# Designing a Helical Binder for the Cell Division Protein SepF

## The starting design and how it sat

The target was the cell division protein SepF from Candidatus Thermoplasmatota, in a sequence that may be one domain of the whole. SepF proteins help tether the cell division machinery to the membrane.

Target sequence: MAFWRRKRGKYIDLADYEVEEPEVAEAERAVYVVELGDPDQLRKVKELIEREYVVVFDLTPMMENEFGIKKIASELAEAAKDYGGDAAFIDPGRIIMYVPRGMRIRRQRIRLAAE

The binder was a 70-residue helical miniprotein.

Starting binder sequence: MSEIKRILRELLKMSPEEMVEVIEEYIDEVSEEGRQVLEVLLWFLEEHGDSENAMDNLITIINVFIDFFS

Predicted structure:
């Protein structure tokens, strides 16, 4: 069991999402970590997928929900195709990385398309 | 100028403990976009650094970030 203090980058808790849209966000690239507890929460962060962001989806809260994880992975893979980016498991069943248009995720072993 | 890309490439050659030291050294000296990616790396090291294949996953993440600044 780990007892160390958690550090966070840009982190959005979907239960308390209150972030206002910044006035200069439209062309700016950014990286976010998004924690998902169920597949329906993906709808609340759709706007991140539509921008030029790298988004790391942390599925740890729902790691027992195998079907929900597959649904999220399928939806992210489809969105990546629609926007010209890519999506892949970084840690199978726990972390999916989504990259925007023009980027690709090269893994040595596993990709979302193989699910 | 691609100082963040140089740092990221150097991280690929380091142990996780060395990575933390270098990231903390440079995190306030890079651009805001550079700081964001370094913060994600620290997050991964602290939350998933013990996971199976953590090093391979970390390398994948770092390569994505190198492409992000290309």
């Amino acid at each position: 069991m780990a007892f160390w203090r958690r550090k966070r980058g840009k982190y959005i808790d979907l239960a308390d999402y209150e972030v206002e849209e910044p006035e200069v966000a439209e062309a700016e690239r950014a990286v976010y970590v998004v924690e998902l507890g169920d597949p329906d929460q993906l709808r609340k962060v759709k706007e991140l997928i539509e921008r030029e962001y790298v988004v790391v989806f942390d599925l740890t809260p729902m790691m027992e929900n195998e079907f929900g994880i597959k649904k999220i992975a399928s939806e992210l893979a489809e969105a990546a195709k629609d926007y010209g980016g890519d999506a892949a498991f970084i840690d199978p069943g726990r972390i999916i990385m989504y990259v925007p248009r023009g980027m690709r995720i090269r893994r040595q072993r596993i990709r979302l398309a193989a699910e | 100028m691609s100082e963040i890309k140089r740092i990221l490439r150097e991280l690929l050659k380091m142990s996780p403990e060395e990575m933390v030291e270098v990231i903390e050294e440079y995190i306030d000296e890079v651009s805001e976009e550079g700081r964001q990616v370094l913060e994600v790396l620290l997050w991964f090291l602290e939350e998933h650094g013990d996971s199976e294949n953590a090093m391979d996953n970390l390398i994948t993440i770092i390569n994505v970030f190198i492409d992000f600044f290309s």

Every structure here was modelled, and each rise or fall in binding is a computed prediction that no experiment has checked.

The binder met SepF mainly through its helices 3 and 4. On helix 3, Trp43 lay against the target's Val33, Val56, Asp58 and Ile95, while Phe44 and His48 also rested on Ile95. On helix 4, Ile61, Val64, Phe65 and Phe68 covered a greasy stretch that included the target's Val31, Ile90, Met97 and Ile105.

Polar contacts framed this core. The side chain of Gln36 hydrogen-bonded to the backbone of target Val31, and that of Asn57 to the backbone of target Ile90. Binder Asp56 formed a salt bridge with target Arg109.

## The charged face of helix 3

The first candidate carried one replacement, glutamate 33 to serine, on helix 3. Computed binding was about level, so the parent stayed as it was. Glu33 had only brushed the target's Glu28 and Arg29, and Ser33 made no lasting contact. Elsewhere, binder His48 gained a hydrogen bond to target Asp91. The original side chain probably had little hold to lose.

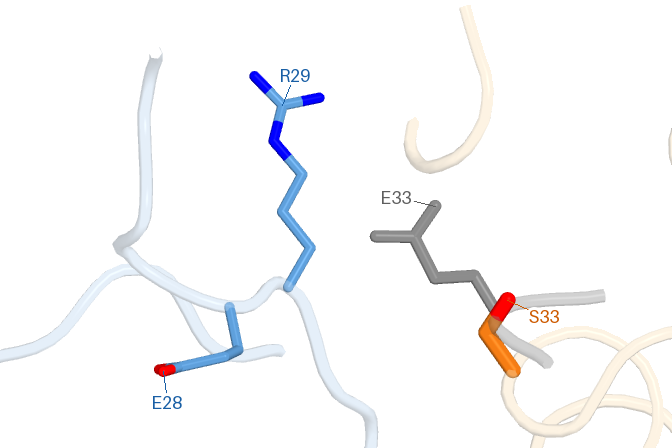
Glutamate 33 to serine, near target residues Glu28 and Arg29, with the old side chain in gray, the new one in orange and the target's residues in blue. These views use one predicted model apiece and draw its polar contacts as dashes; the text follows the consensus of the predictions, so the two can differ.

Next came lysine 5 to glutamate on helix 1 and glutamate 47 to lysine on helix 3. Computed binding went up, and this pair became the new parent. Residue 5 touched nothing on the target before or after. Glu47 had grazed target Arg6, whereas Lys47 held no steady contact. The contacts therefore don't explain the gain, and the two replacements can't be separated.

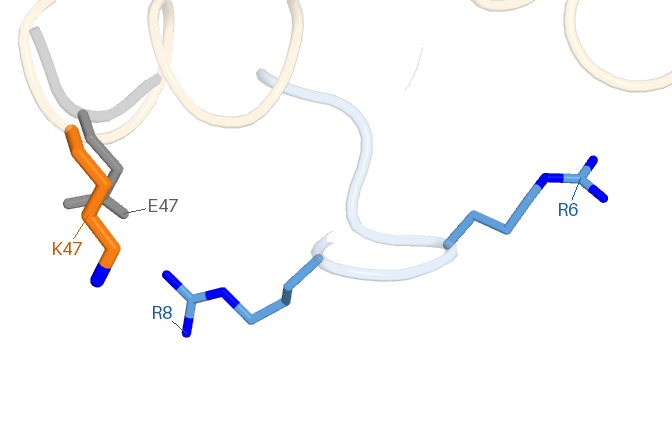
Glutamate 47 to lysine, near target residues Arg6 and Arg8.

## The aromatic pair and the outer helices

Another candidate combined arginine 35 to leucine, tryptophan 43 to histidine and phenylalanine 44 to leucine, all on helix 3. Computed binding went down, and the parent was kept. Trp43 had covered target Val33, Val56 and Asp58; His43 kept Val33, touched Glu35 and hydrogen-bonded to Asp58, but lost Val56. Leu44 only skimmed Ile95, where Phe44 had rested firmly. Leu35 settled against target Lys7, the whole pose shifted, and binder Phe68 let go of target Val31. Smaller side chains in place of two large aromatics probably covered the greasy patch less well, though the three changes came together.

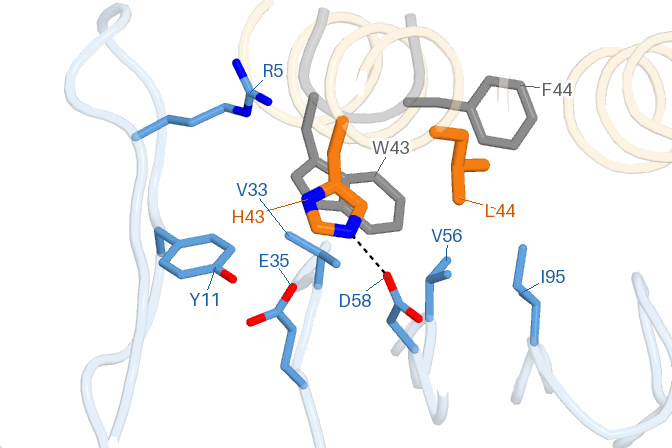
Tryptophan 43 to histidine and phenylalanine 44 to leucine, among target residues Val33, Glu35, Val56, Asp58 and Ile95.

The following candidate changed glutamate 17 to tryptophan on helix 2, aspartate 28 to alanine in a loop, and lysine 47 to aspartate on helix 3. It brought a predicted loss and was not carried forward. None of the three positions had a lasting contact with the target, before or after, so the contacts offer no explanation.

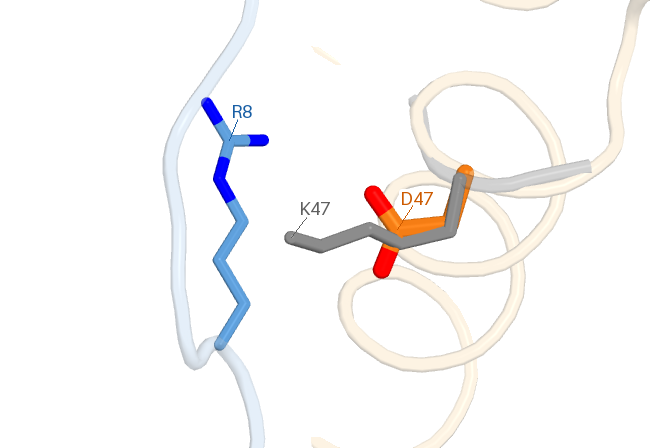
Lysine 47 to aspartate, near target residue Arg8.

Proline 16 to alanine, on helix 2, was then paired with glutamate 39 to aspartate on helix 3. The prediction hardly moved, and the parent remained. Residue 16 was away from the interface in both versions. Glu39 had lightly touched target Lys10, while Asp39 leaned on target Arg8; binder Phe68 lost its contact with target Val31. Keeping a negative charge beside this basic stretch may be why little changed.

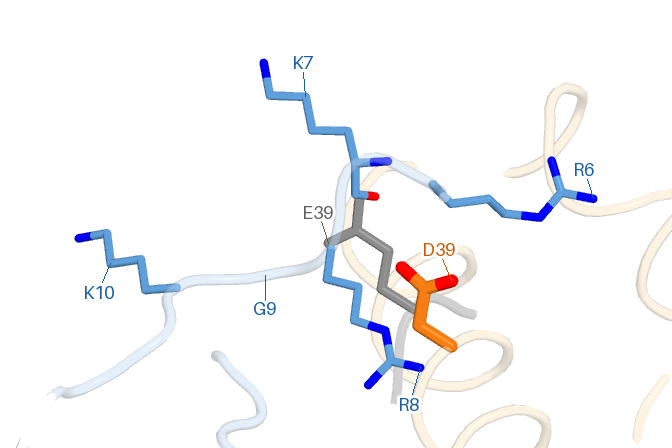
Glutamate 39 to aspartate, among target residues Arg6, Lys7, Arg8, Gly9 and Lys10.

## Where helix 3 crosses the strands

Three replacements on helix 3 followed: arginine 35 to asparagine, valine 40 to tyrosine and glutamate 46 to aspartate. Computed binding dropped sharply, and the parent was retained. In the parent, Val40 lay against target Val33, Arg35 sat near the equally positive Arg6, and Glu46 touched nothing lasting. The model could not place the new version reliably, so its contacts can't be read. Tyrosine is much bulkier than valine, and crowding at position 40 is one possible cause.

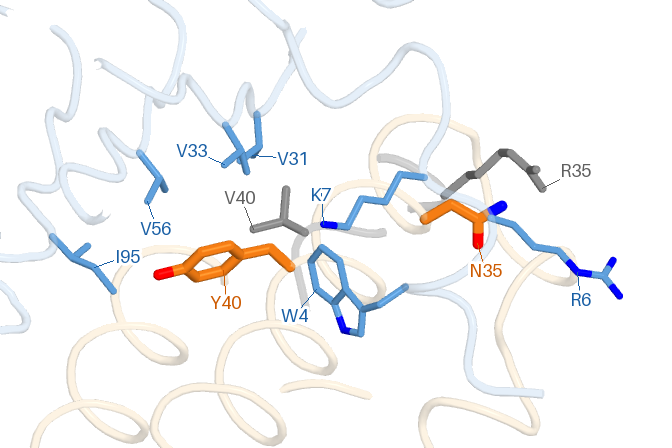
Valine 40 to tyrosine and arginine 35 to asparagine, among target residues Arg6, Val31, Val33, Val56 and Ile95.

A further candidate joined glutamate 33 to aspartate and arginine 35 to lysine, on helix 3, with serine 51 to glutamate in the loop after it. It scored a predicted loss, leaving the parent unchanged. Glu33 had formed a salt bridge with target Arg29, but the shorter Asp33 ended up near target Glu28, negative facing negative. Lys35 made no steady contact. Glu51 bridged to target Arg94 yet also sat close to target Asp91. Repulsion between these like charges may have contributed.

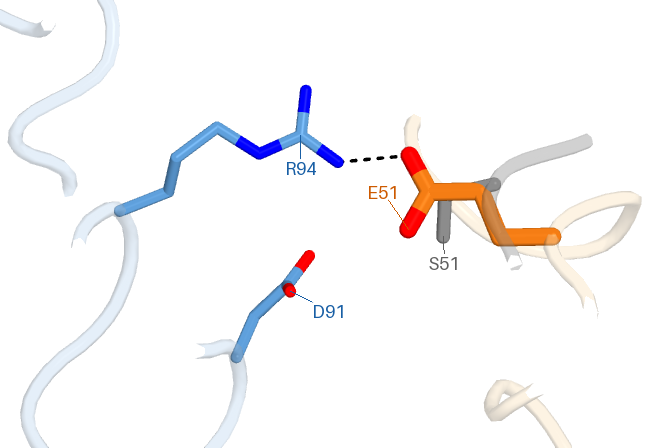
Serine 51 to glutamate, near target residues Asp91 and Arg94.

## The loop and the body of helix 4

Aspartate 28 to threonine, in the loop between helices 2 and 3, was tried alone. Computed binding was essentially unchanged, and the parent stood. Neither side chain had a steady contact with the target, which probably explains the indifference.

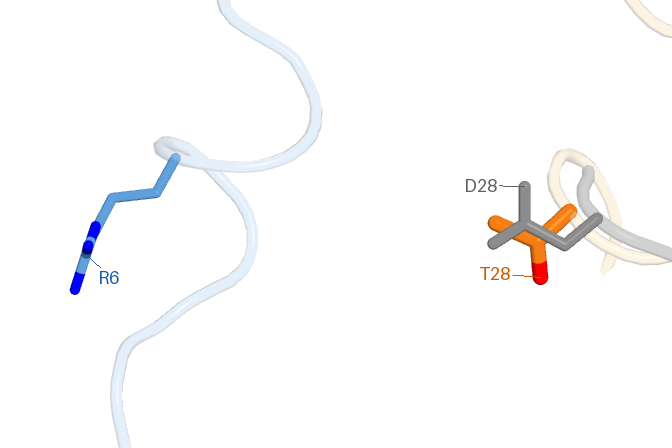
Aspartate 28 to threonine, with target residue Arg6.

Arginine 35 to alanine was next combined with two replacements on helix 4, phenylalanine 65 to proline and phenylalanine 68 to valine. The result was a large predicted loss, and the parent was kept. Phe65 had rested on target Val31 and Met97, and Phe68 on target Arg29, Val31, Val54 and Met103, with its backbone hydrogen-bonded to Arg29. No dependable pose emerged for the new version. Losing two aromatic rings from the greasy patch is a likely factor, but the share of each change is unknown.

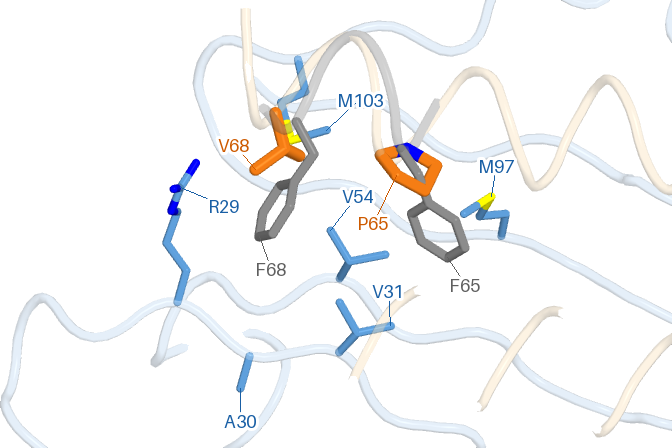
Phenylalanine 68 to valine and phenylalanine 65 to proline, laid onto the earlier design's pose among target residues Arg29, Val31, Val54, Met97 and Met103.

Asparagine 57 to lysine, on helix 4, was a single replacement. Computed binding went down, and the parent was not replaced. Lys57 still covered target Ile90, and it added a salt bridge with target Asp91. Meanwhile binder Asp56 lost its salt bridge with target Arg109. One charge pair was thus exchanged for another, which doesn't fully explain the drop.

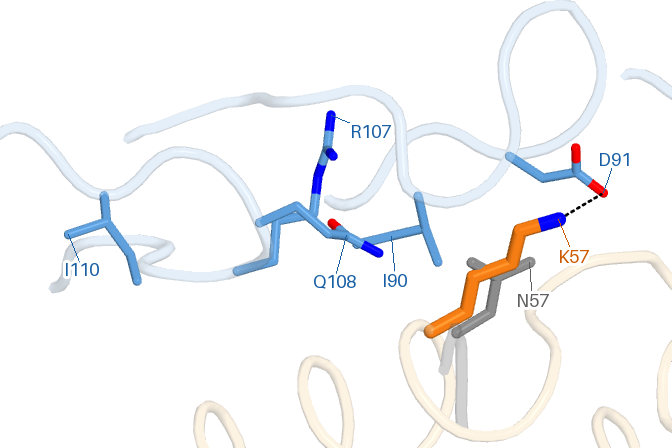
Asparagine 57 to lysine, among target residues Ile90, Asp91 and Arg107.

## The end of helix 4

Near the end of helix 4, phenylalanine 68 to tyrosine was made by itself. Computed binding rose strongly, and the tyrosine version became the parent. Tyr68 kept every contact of Phe68, including the backbone hydrogen bond to target Arg29. Its side chain also hydrogen-bonded to the backbone of target Ala30, while binder Thr60 lost its touch on target Ile90. The likely benefit was a polar hydroxyl added without giving up the aromatic ring.

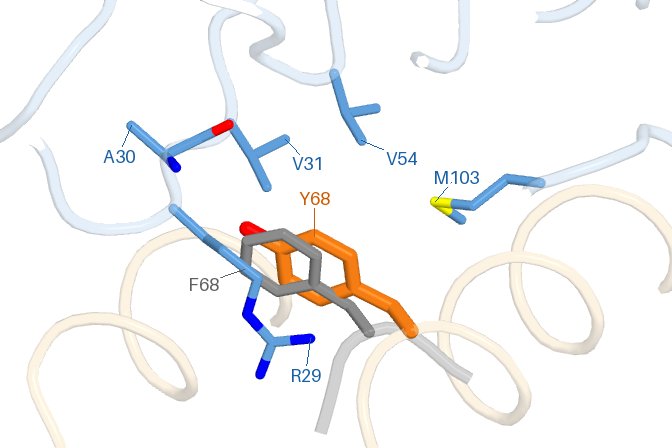
Phenylalanine 68 to tyrosine, among target residues Arg29, Ala30, Val31, Val54 and Met103.

The next candidate held glutamate 39 to glutamine, histidine 48 to glutamate and asparagine 57 to histidine. Computed binding fell steeply, and the parent was retained. Gln39 lost a faint touch on target Arg8 and Gly9. Glu48 gave up His48's contact with target Ile95, bridging to Arg94 but sitting near the like-charged Asp91. His57 kept Ile90, hydrogen-bonded to its backbone and reached Asp91. Trading a greasy contact for a charge in mixed surroundings may have hurt, although the bundle hides each part.

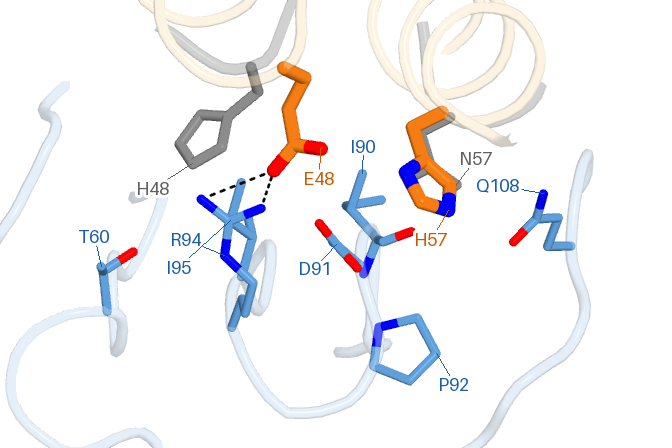
Asparagine 57 to histidine and histidine 48 to glutamate, among target residues Ile90, Asp91, Arg94 and Ile95.

Lysine 47 to glutamate, histidine 48 to tyrosine and tyrosine 68 to phenylalanine were then tested together. This gave a large predicted loss, and none was adopted. Lys47 had by now formed salt bridges with target Glu35 and Asp58, which Glu47 could not keep. Tyr48 still rested on target Ile95 and added a hydrogen bond to Thr60. Phe68 kept its greasy contacts but lost the hydrogen bonds to target Arg29 and Ala30. Those missing polar links are a plausible cause, shared in unknown proportion.

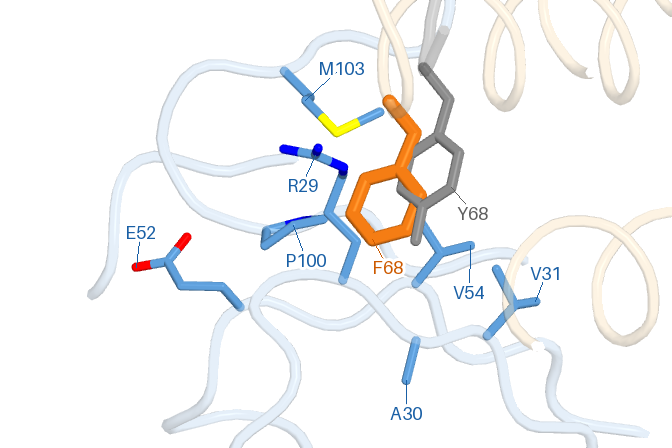
Tyrosine 68 to phenylalanine, among target residues Arg29, Ala30, Val31, Val54 and Met103.

## Position 36 and its neighbors

Glutamine 36 to methionine, on helix 3, was tried alone. Computed binding went down, and the parent stayed. Gln36 had touched target Lys10 and hydrogen-bonded to the backbone of Val31; Met36 rested on target Ala30 instead. Binder Tyr68 gained a hydrogen bond to the backbone of target Glu52, and Phe69 leaned on Arg29. In this setting, the lost hydrogen bond may have outweighed the new contacts.

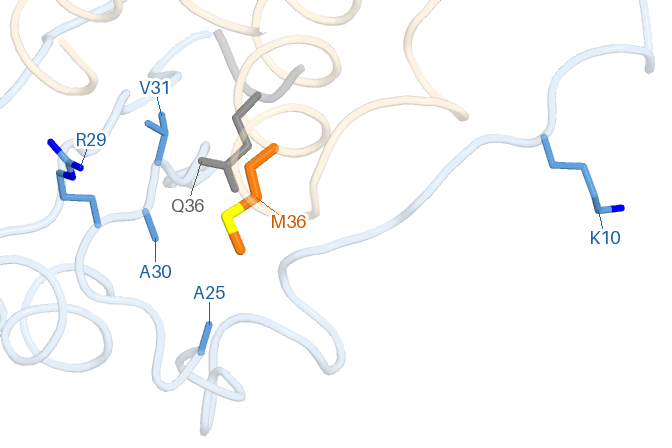
Glutamine 36 to methionine, among target residues Lys10, Arg29, Ala30 and Val31.

Three more helix 3 changes came as a set: arginine 35 to threonine, glutamine 36 to arginine and glutamate 39 to valine. The prediction worsened greatly, and the parent held. Thr35 made no steady contact. Arg36 lay against target Val31 but lost both the hydrogen bond there and the contact with Lys10. Val39 moved onto target Leu14, and the pose shifted. More positive charge beside a basic stretch of the target was probably a poor match.

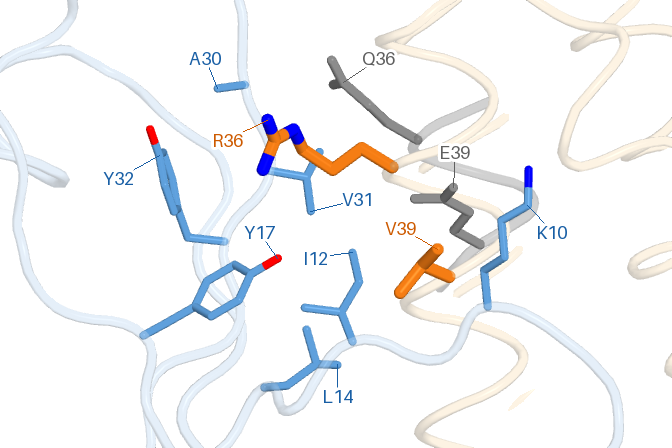
Glutamine 36 to arginine and glutamate 39 to valine, among target residues Lys10, Leu14, Ala30 and Val31.

Valine 37 to alanine was paired with tyrosine 68 to arginine. Computed binding went down by a wide margin, so the parent was unchanged. Val37 had only grazed target Val31, and Ala37 lost even that. Arg68 still lay against target Arg29, Val54 and Met103 and hydrogen-bonded to Arg29's backbone, but lost Val31 and the bond to Ala30. A positive, ringless side chain beside Arg29 was likely a poor substitute for tyrosine, though the pair was not separated.

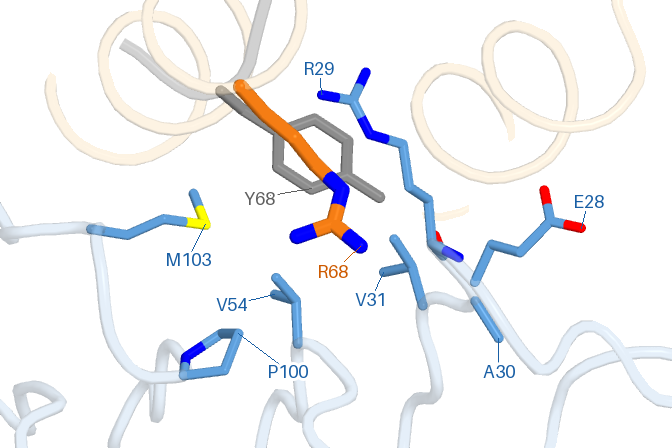
Tyrosine 68 to arginine, among target residues Arg29, Ala30, Val31, Val54 and Met103.

Another set contained glutamine 36 to leucine, lysine 47 to tyrosine and asparagine 57 to methionine. It produced a large predicted loss, and the parent was kept. The parent's Gln36 bond to Val31, Lys47 salt bridges to Glu35 and Asp58, and Asn57 contact with Ile90 were all put at risk, but the new pose was too uncertain to show what replaced them. Swapping three polar side chains for greasier ones at once may have been too much.

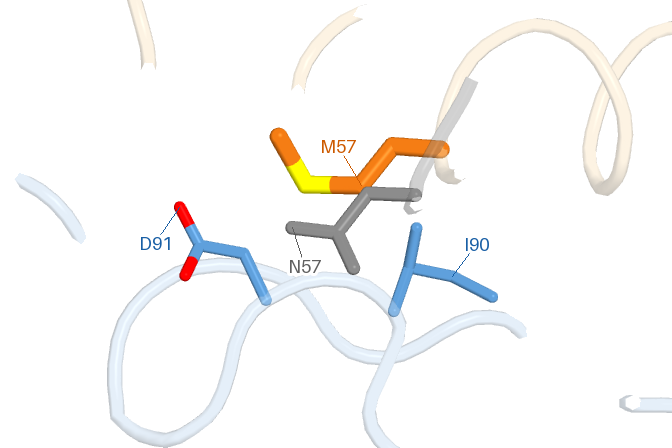
Asparagine 57 to methionine, near target residues Ile90 and Asp91.

Glutamate 29 to lysine, in the loop before helix 3, was combined with glutamine 36 to methionine and valine 40 to alanine. Computed binding went up, and the trio was carried forward. Lys29 had no steady contact, like Glu29 before it. Met36 again gave up the hydrogen bond to Val31, this time resting on target Ala30 and Tyr32. Ala40 only skimmed Val31 and Val33, where Val40 had pressed on Val33. Nearby, binder Val37 settled on target Val31, Trp43 hydrogen-bonded to Asp58, and Phe65 reached Val54. The smaller Ala40 may have given these neighbors room, but no single change can claim the gain.

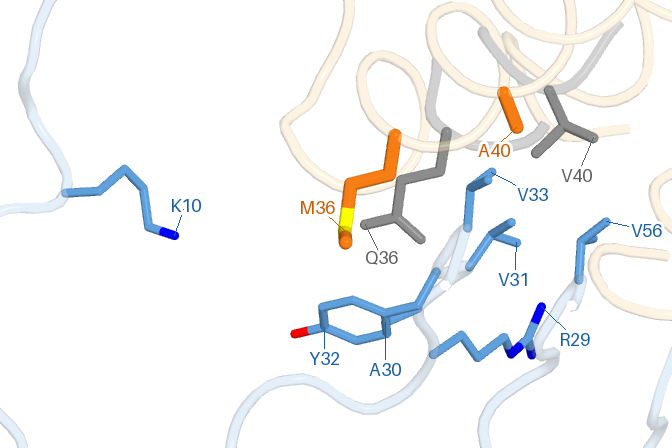
Glutamine 36 to methionine and valine 40 to alanine, among target residues Ala30, Val31, Tyr32, Val33 and Val56.

## The complete interface

That last version was the best of the run, with computed binding far above the starting design. It differed at six positions: Glu5, Lys29, Met36, Ala40, Lys47 and Tyr68.

Best binder sequence: MSEIERILRELLKMSPEEMVEVIEEYIDKVSEEGRMVLEALLWFLEKHGDSENAMDNLITIINVFIDYFS

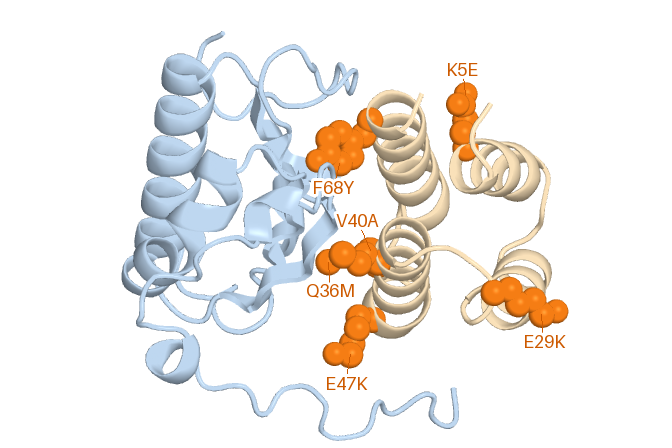
The whole complex, with the target in pale blue, the binder in pale orange and the side chains that differ from the start as orange spheres.

## What this site wants from a binder

The predictions favored a greasy core with selective polar contacts. Tyrosine at 68 had the clearest support: it gained strongly on its own, and phenylalanine or arginine there came with large losses, though alongside other changes. An aromatic ring with a hydroxyl suited the target's Arg29, Ala30, Val31 and Met103.

Trp43, Phe44 and Phe65 appeared to want large aromatic side chains against the target's valines, Ile95 and Met97, but they were altered only in groups. Ile61 and Val64 also lined this core and were never varied.

At 57, asparagine was favored: lysine lost on its own, and histidine and methionine fell in company. Lysine at 47 looked useful near target Glu35 and Asp58, since every move away from it fell, always with other changes. Arg35 was likewise never replaced without a predicted loss, again only in groups.

Position 36 depended on context. Methionine lost alone but gained beside Lys29 and Ala40, so it is best considered with its neighbors. A small residue at 40 was compatible with the best result, whereas tyrosine there accompanied a severe loss. Ser33 and Thr28 changed little, which suggests some freedom at those positions.

The predictions advise against shrinking the aromatic core, adding positive charge at 36 or 68, and placing negative charge near target Asp91. The last two warnings rest on grouped changes, so they are cautions rather than rules.